Nanobody swaps against the protease Prp

The target is the ribosomal processing cysteine protease Prp from Bacillales: MVTVQVTRDTIGQWIRQVSISGHALYDDYGKDIVCAAVSSVSINILNAIETLLDVSLEMEEGEDSIVARVPDMEEPNRAEHVQLLMETLVYSLNAIAKEYPSFVSVRES

The starting binder is a nanobody, with residues numbered sequentially along the chain: EVQLVESGGGVVQPGGSLRLSCVASRITVSSNSMAWYRQTPGNQRDWLATIYSFGYIRYADSVKGRFTVSRDNAKNTVYLQMNSLRPEDTALYYCRDNVNGYWGQGTLVTVSS

All structures here are computed rather than measured, so every effect on binding is a prediction.

How does the starting design, our first template, fare with arginine in place of Phe54, valine in place of Arg58 and glutamine in place of Arg96? In CDR2, Phe54 rests on the target's helical Gln83 and Leu84, and Arg58 meets its like-charged Arg8. In CDR3, Arg96 touches the target's Ile11.

Result: The candidate underperforms badly in silico and yields no reliable complex. Any benefit from easing charge repulsion may be outweighed by lost packing, but the three swaps cannot be separated.

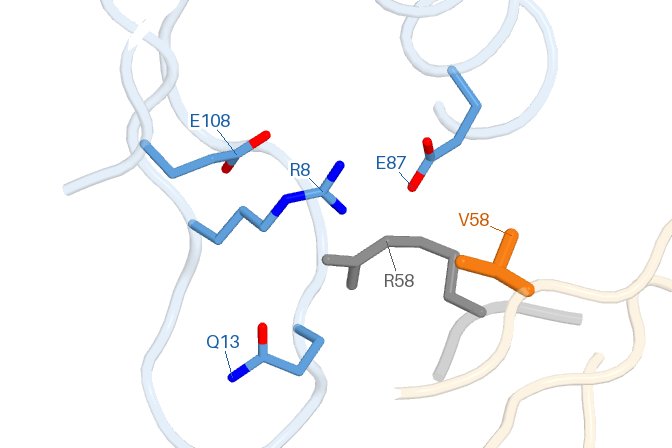
Valine in place of Arg58 near the target's Arg8, Gln13 and Glu87, with the old side chain gray, the new one orange and target residues blue. Throughout, dashed lines are the polar contacts of just the one model drawn; the text counts only contacts that most of the models share.

What happens with glutamine in place of Tyr56? This CDR2 ring lies against Glu87 on the target's helix.

Result: The swap is predicted to be strongly deleterious, and the binder's placement becomes uncertain. In this template, the ring may provide support that a flexible amide cannot replace.

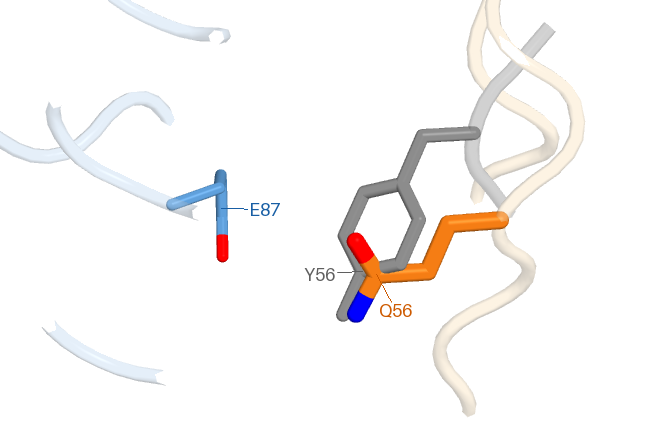
Glutamine in place of Tyr56, beside the target's Glu87.

What about leucine in place of Thr50 and glutamine in place of Tyr52, both in CDR2? Thr50 grazes the target's Gly12 and Gln13. Tyr52 contacts the target's Trp14, Gln83 and Glu87, hydrogen bonding to the last.

Result: This pair falls far short of the template in silico, with no dependable docking. Losing a ring that spans the target's loop and helix is a plausible cause, though the larger leucine could contribute.

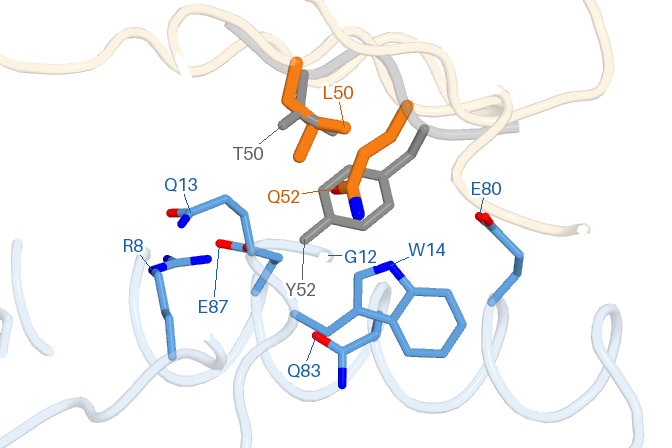
Leucine at 50 and glutamine at 52, near the target's Gly12, Gln13, Trp14 and Glu87.

What does isoleucine in place of Ser33 do? This CDR1 serine hydrogen bonds to the target's Glu80 through both its backbone and its side chain.

Result: The prediction is deleterious, and the model settles on no clear arrangement. Isoleucine lacks the hydroxyl, and its branched bulk may crowd the space beside Glu80.

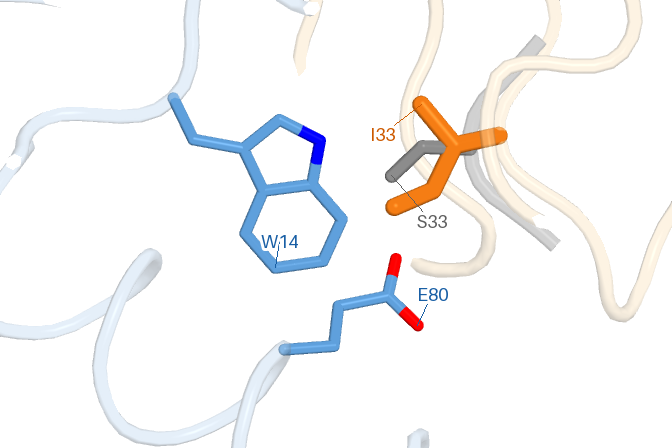
Isoleucine in place of Ser33, with the target's Trp14 and Glu80.

How does methionine in place of Arg96 compare? The arginine leans on Ile11 in the target's loop.

Result: The candidate outperforms in silico and becomes the template. Met96 keeps the Ile11 contact, which probably suits its flexible, nonpolar chain. The binder's framework Tyr37 shifts its hydrogen bond from the backbone of the target's Ile11 to that of Gly12, and the binder's Asn98 gains contact with the target's Trp14.

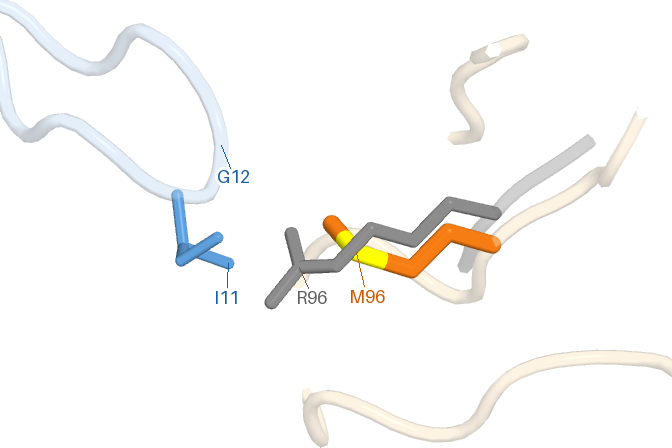
Methionine in place of Arg96, with the target's Ile11 and Gly12.

What follows from tryptophan in place of Phe54 and glutamate in place of Asn98? Phe54 covers the target's Gln83 and Leu84. Asn98, in CDR3, touches the target's Gly12 and Trp14, hydrogen bonding to the Gly12 backbone and, through its own backbone, to Trp14.

Result: Together they are predicted to be deleterious. Trp54 keeps the helix contacts, but Glu98 only touches Gly12, and the binder's Ser33 and Tyr52 lose contact with Trp14. The weakened hold on the target's loop is the likelier cost.

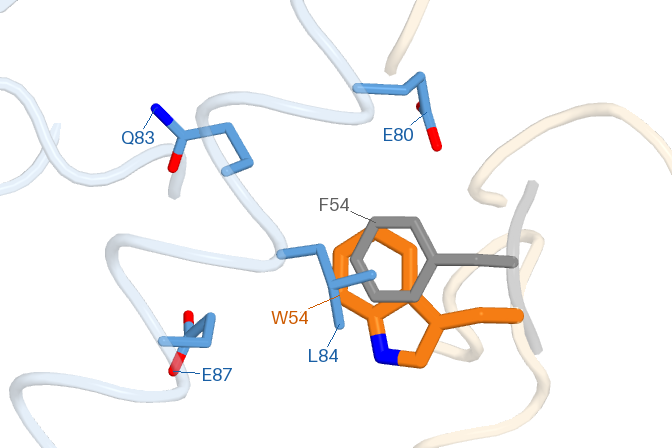
Tryptophan in place of Phe54, facing the target's Glu80, Gln83, Leu84 and Glu87.

And tryptophan in place of Phe54 with glutamine in place of Tyr56? Both old rings face the target's helix, Phe54 at Gln83 and Leu84, and Tyr56 at Glu87.

Result: This combination is predicted to be beneficial, and both swaps enter the template. Trp54 extends its coverage to the target's Glu80, while Gln56 touches Glu87 and hydrogen bonds to it. Glutamine alone did poorly in the starting design, so context matters: the broader tryptophan, or Met96, may supply the support it needs.

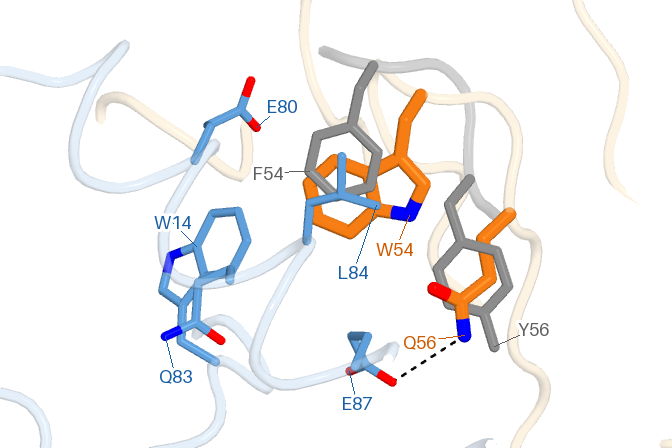
Tryptophan at 54 and glutamine at 56, along the target's Glu80, Gln83, Leu84 and Glu87.

What is the effect of aspartate in place of Ser31 and glutamate in place of Asn98? Ser31, in CDR1, just brushes the target's Glu80, while Asn98 hydrogen bonds to its Gly12 and Trp14.

Result: The candidate underperforms by a wide margin in silico. Glu98 again loses both hydrogen bonds, and the binder's Tyr52 leaves Trp14 while gaining a bond to the target's Glu87. Asp31 remains peripheral, though its charge near Glu80 may add to the cost.

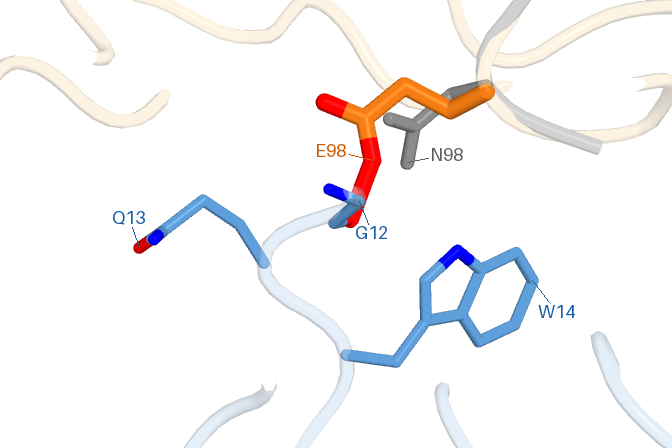
Glutamate in place of Asn98, by the target's Gly12, Gln13 and Trp14.

What happens with serine in place of Trp54? The tryptophan spreads across the target's Glu80, Gln83 and Leu84.

Result: A strongly deleterious effect is predicted, with no trustworthy binding mode. Serine is probably too small to cover this stretch of helix.

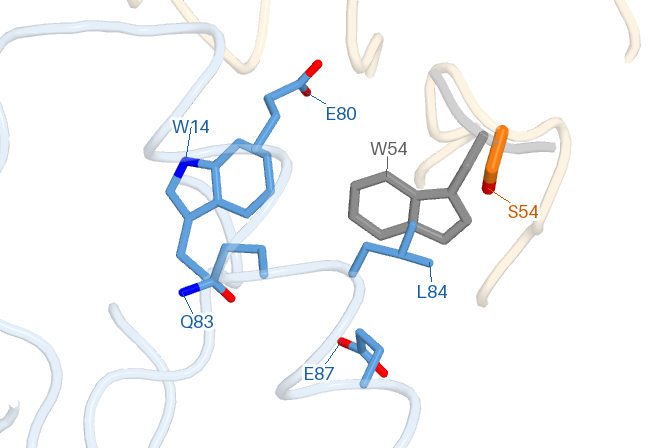
Serine in place of Trp54, laid onto the template's pose near the target's Glu80, Gln83 and Leu84.

How do valine in place of Ser33 and tryptophan in place of Tyr52 fare? Ser33 hydrogen bonds to the target's Glu80, and Tyr52 sits against its Trp14.

Result: In silico, the pair underperforms severely. Val33 touches the target's Trp14 and Glu80 without the hydrogen bond, and Trp52 reaches Gln13, Trp14 and Gln83. However, the binder's Asn98 loses its hold on Gly12 and its Val99 leaves Glu80, suggesting that the added bulk displaces CDR3.

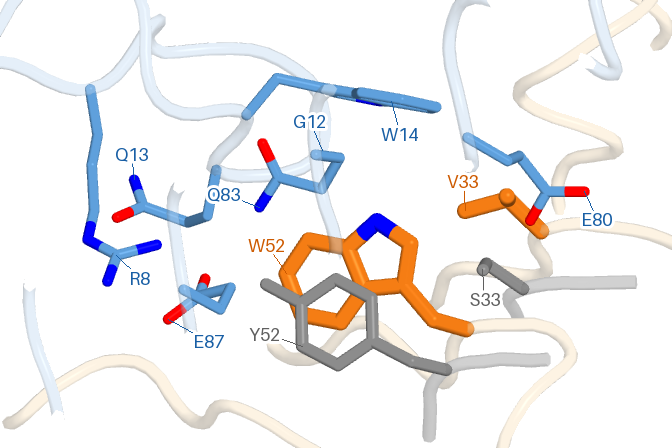
Valine at 33 and tryptophan at 52, among the target's Gln13, Trp14, Glu80 and Gln83.

What about lysine in place of Trp54, the ring lying over the target's Glu80, Gln83 and Leu84?

Result: Lysine is predicted to be highly deleterious, and the complex is poorly defined. A positive charge could in principle pair with Glu80, but a broad, flat surface seems to matter more here.

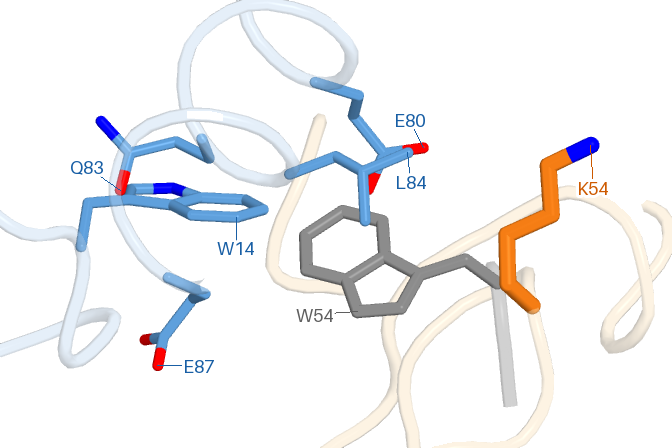
Lysine in place of Trp54, laid onto the template's pose near the target's Glu80, Leu84 and Glu87.

How does lysine in place of Asn98 compare? The asparagine touches the target's Gly12 and hydrogen bonds to both Gly12 and Trp14.

Result: The candidate underperforms in silico. Lys98 still bonds to the Gly12 backbone and touches Trp14, but the hydrogen bond to Trp14 disappears. The binder's Met96 and Trp103 also lose the target's Ile11, although its Tyr37 moves there. The longer chain may disturb how CDR3 sits against the loop.

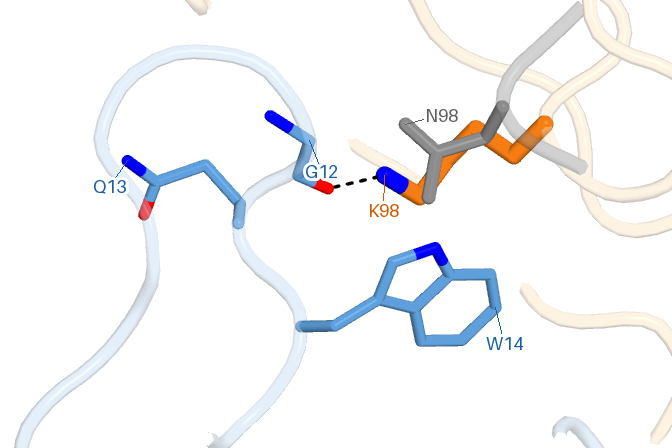
Lysine in place of Asn98, with the target's Gly12, Gln13 and Trp14.

What comes of glutamate in place of Ser33, phenylalanine in place of Met96 and arginine in place of Asn98? The old residues contact the target's Glu80, its Ile11, and its Gly12 and Trp14, respectively.

Result: The trio is predicted to be very deleterious and cannot be placed with confidence. Glu33 would bring like charge toward Glu80, and the two larger CDR3 residues could crowd the target's loop.

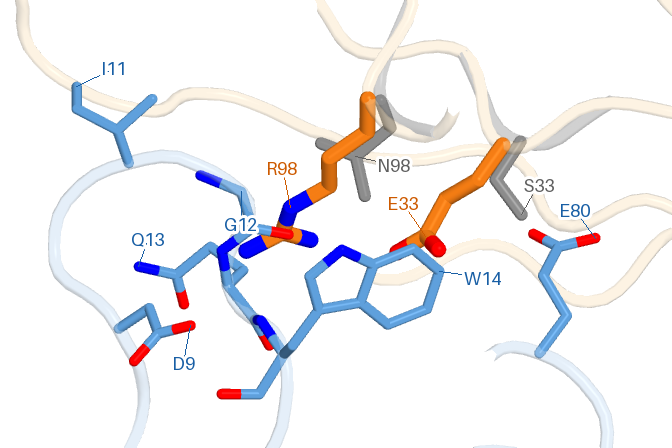
Glutamate at 33 and arginine at 98, laid onto the template's pose near the target's Gly12, Trp14 and Glu80.

What about arginine in place of Ser33, phenylalanine in place of Tyr52 and proline in place of Ser53? Both serines hydrogen bond to the target's Glu80, and Tyr52 contacts its Trp14.

Result: The candidate greatly underperforms in silico, leaving its orientation unresolved. Arginine may be too long despite its complementary charge, and proline cannot donate a hydrogen bond. The effect of phenylalanine remains unknown.

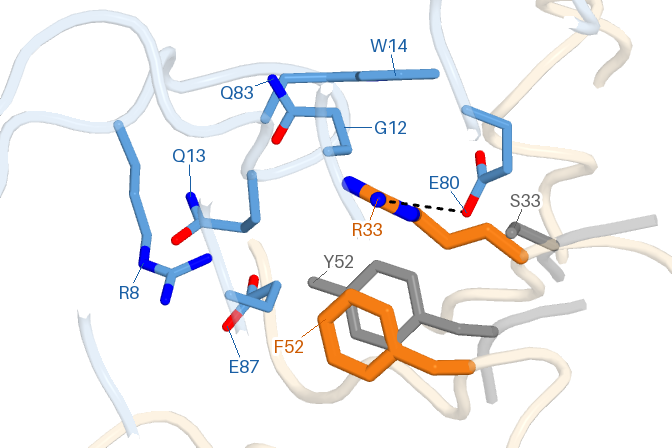
Arginine at 33 and phenylalanine at 52, near the target's Trp14, Glu80 and Glu87.

How does the template respond to valine in place of Trp54, glutamine in place of Arg58 and leucine in place of Val99? Trp54 covers the target's Glu80, Gln83 and Leu84, Arg58 meets its Arg8, and Val99 in CDR3 touches its Pro76 and Glu80.

Result: The predicted effect is strongly deleterious, and no convincing complex emerges. Losing the ring at 54 could suffice, as the serine and lysine swaps suggest, so little is learned about the other positions.

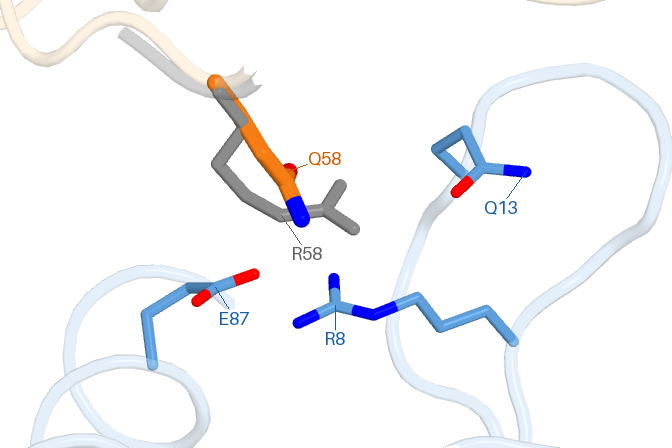
Glutamine in place of Arg58, laid onto the template's pose near the target's Arg8, Gln13 and Glu87.

What happens with alanine in place of Ser33, phenylalanine in place of Trp54 and aspartate in place of Asn98? Ser33 bonds to the target's Glu80, Trp54 rests on the same helix, and Asn98 holds the target's Gly12 and Trp14.

Result: This candidate underperforms heavily in silico, with an uncertain binding geometry. Aspartate lacks the amide that can donate a hydrogen bond to Gly12. Restoring phenylalanine also recreates the pairing with Gln56 that fared poorly earlier.

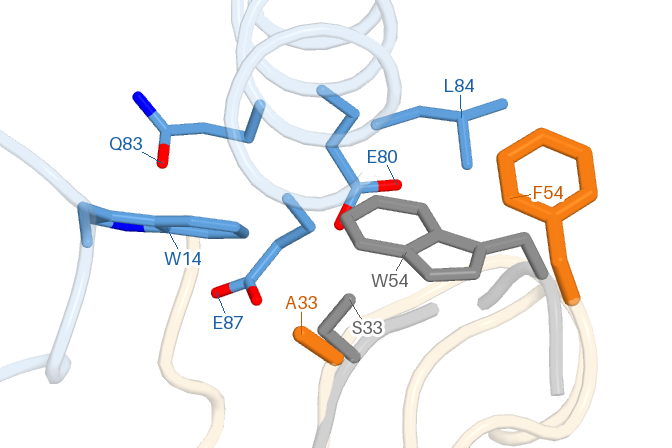
Alanine at 33 and phenylalanine at 54, laid onto the template's pose near the target's Trp14, Glu80 and Leu84.

What do histidine in place of Tyr52 and asparagine in place of Gln56 do? Tyr52 lies against the target's Trp14, and Gln56 hydrogen bonds to its Glu87.

Result: They are predicted to be sharply deleterious, and the model finds no dependable fit. Both side chains are shorter and may fall short of their partners.

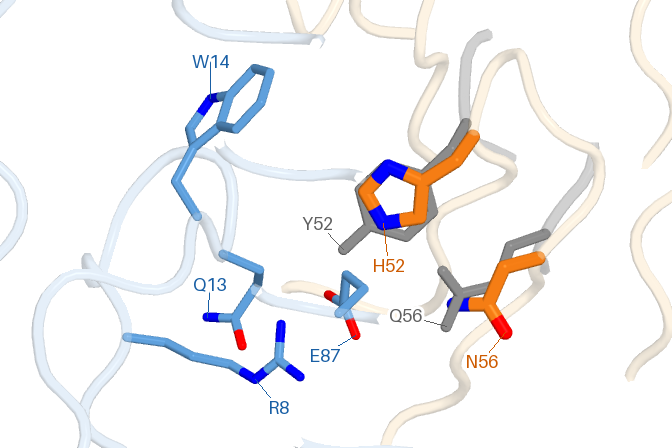
Histidine at 52 and asparagine at 56, near the target's Trp14 and Glu87.

How about aspartate in place of Ser33 and glutamate in place of Tyr52? The serine bonds to the target's Glu80, and the tyrosine touches its Trp14.

Result: The candidate underperforms drastically in silico and lacks a reliable placement. Two new acids would face a helix already carrying Glu80 and Glu87, so repulsion probably compounds the loss of the ring.

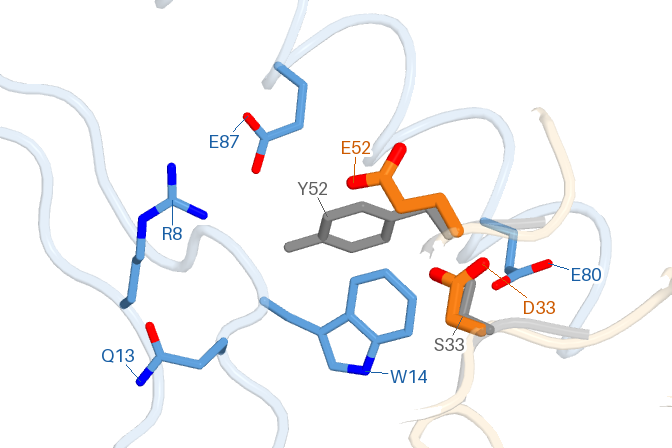
Aspartate at 33 and glutamate at 52, with the target's Trp14, Glu80 and Glu87.

What follows from serine in place of Asn32, alanine in place of Ser33 and arginine in place of Met96? Asn32, in CDR1, makes no consistent target contact. Ser33 bonds to the target's Glu80, and Met96 touches its Ile11.

Result: The set is predicted to be beneficial and becomes the template. Ser32 grazes Glu80, Ala33 trades the hydrogen bond for contact with the target's Trp14, and Arg96 keeps Ile11. The binder's Tyr37 returns to Ile11, and its Asn98 gains packing against Trp14. Closer nesting around Trp14 may explain the gain, but no swap is isolated, and the contacts do not show why arginine now serves where methionine once did better.

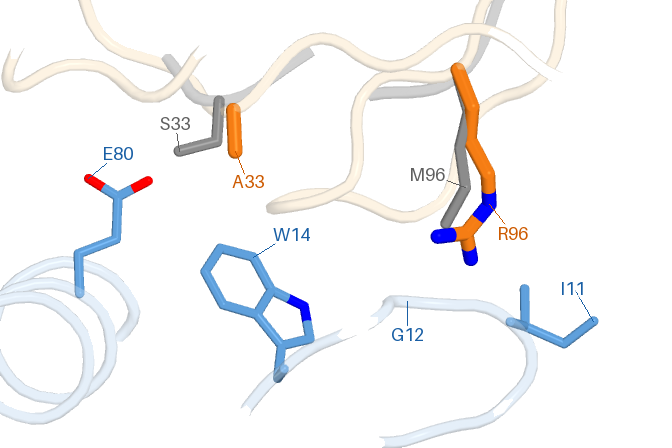
Alanine at 33 and arginine at 96, with the target's Ile11, Gly12, Trp14 and Glu80.

This design is the best overall, far outperforming the start in silico with a confidently modeled interface. It carries Ser32, Ala33, Trp54 and Gln56, with position 96 back at arginine: EVQLVESGGGVVQPGGSLRLSCVASRITVSSSAMAWYRQTPGNQRDWLATIYSWGQIRYADSVKGRFTVSRDNAKNTVYLQMNSLRPEDTALYYCRDNVNGYWGQGTLVTVSS

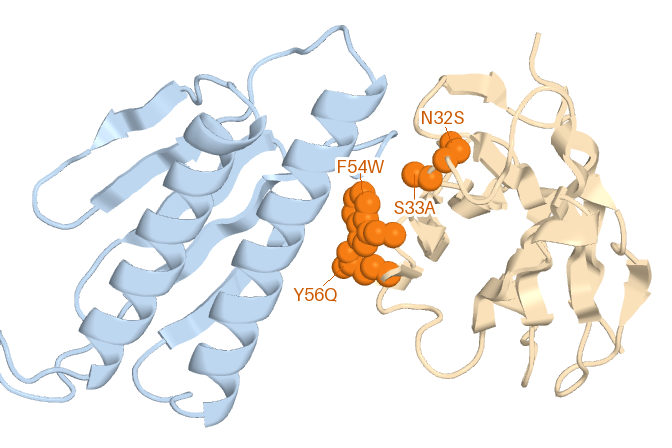
The whole final complex, with the target pale blue, the binder pale orange and side chains that differ from the start as orange spheres.

The predictions favor a binder that holds both the target's helix and its loop from Ile11 to Trp14. On the helix, they favor a broad aromatic at binder position 54 over Glu80, Gln83 and Leu84, with Ser53 bonding to Glu80. Glutamine at 56 can bond to Glu87, but is favored only alongside Trp54.

At the loop, they favor a small residue at binder position 33 and tyrosine at 52 against Trp14, although Tyr52 was never swapped alone. Asn98 supplies hydrogen bonds to Gly12 and Trp14, while methionine or arginine at 96 offers a long chain for Ile11. The binder's framework helps too, with Tyr37 at Ile11 and Trp47 at Gln13.

The predictions disfavor losing the ring at 54, adding bulk at 33, putting charge at 98 and placing acids near the target's helical glutamates. The like-charge contact between binder Arg58 and target Arg8 persists, and whether relieving it alone would help remains untested.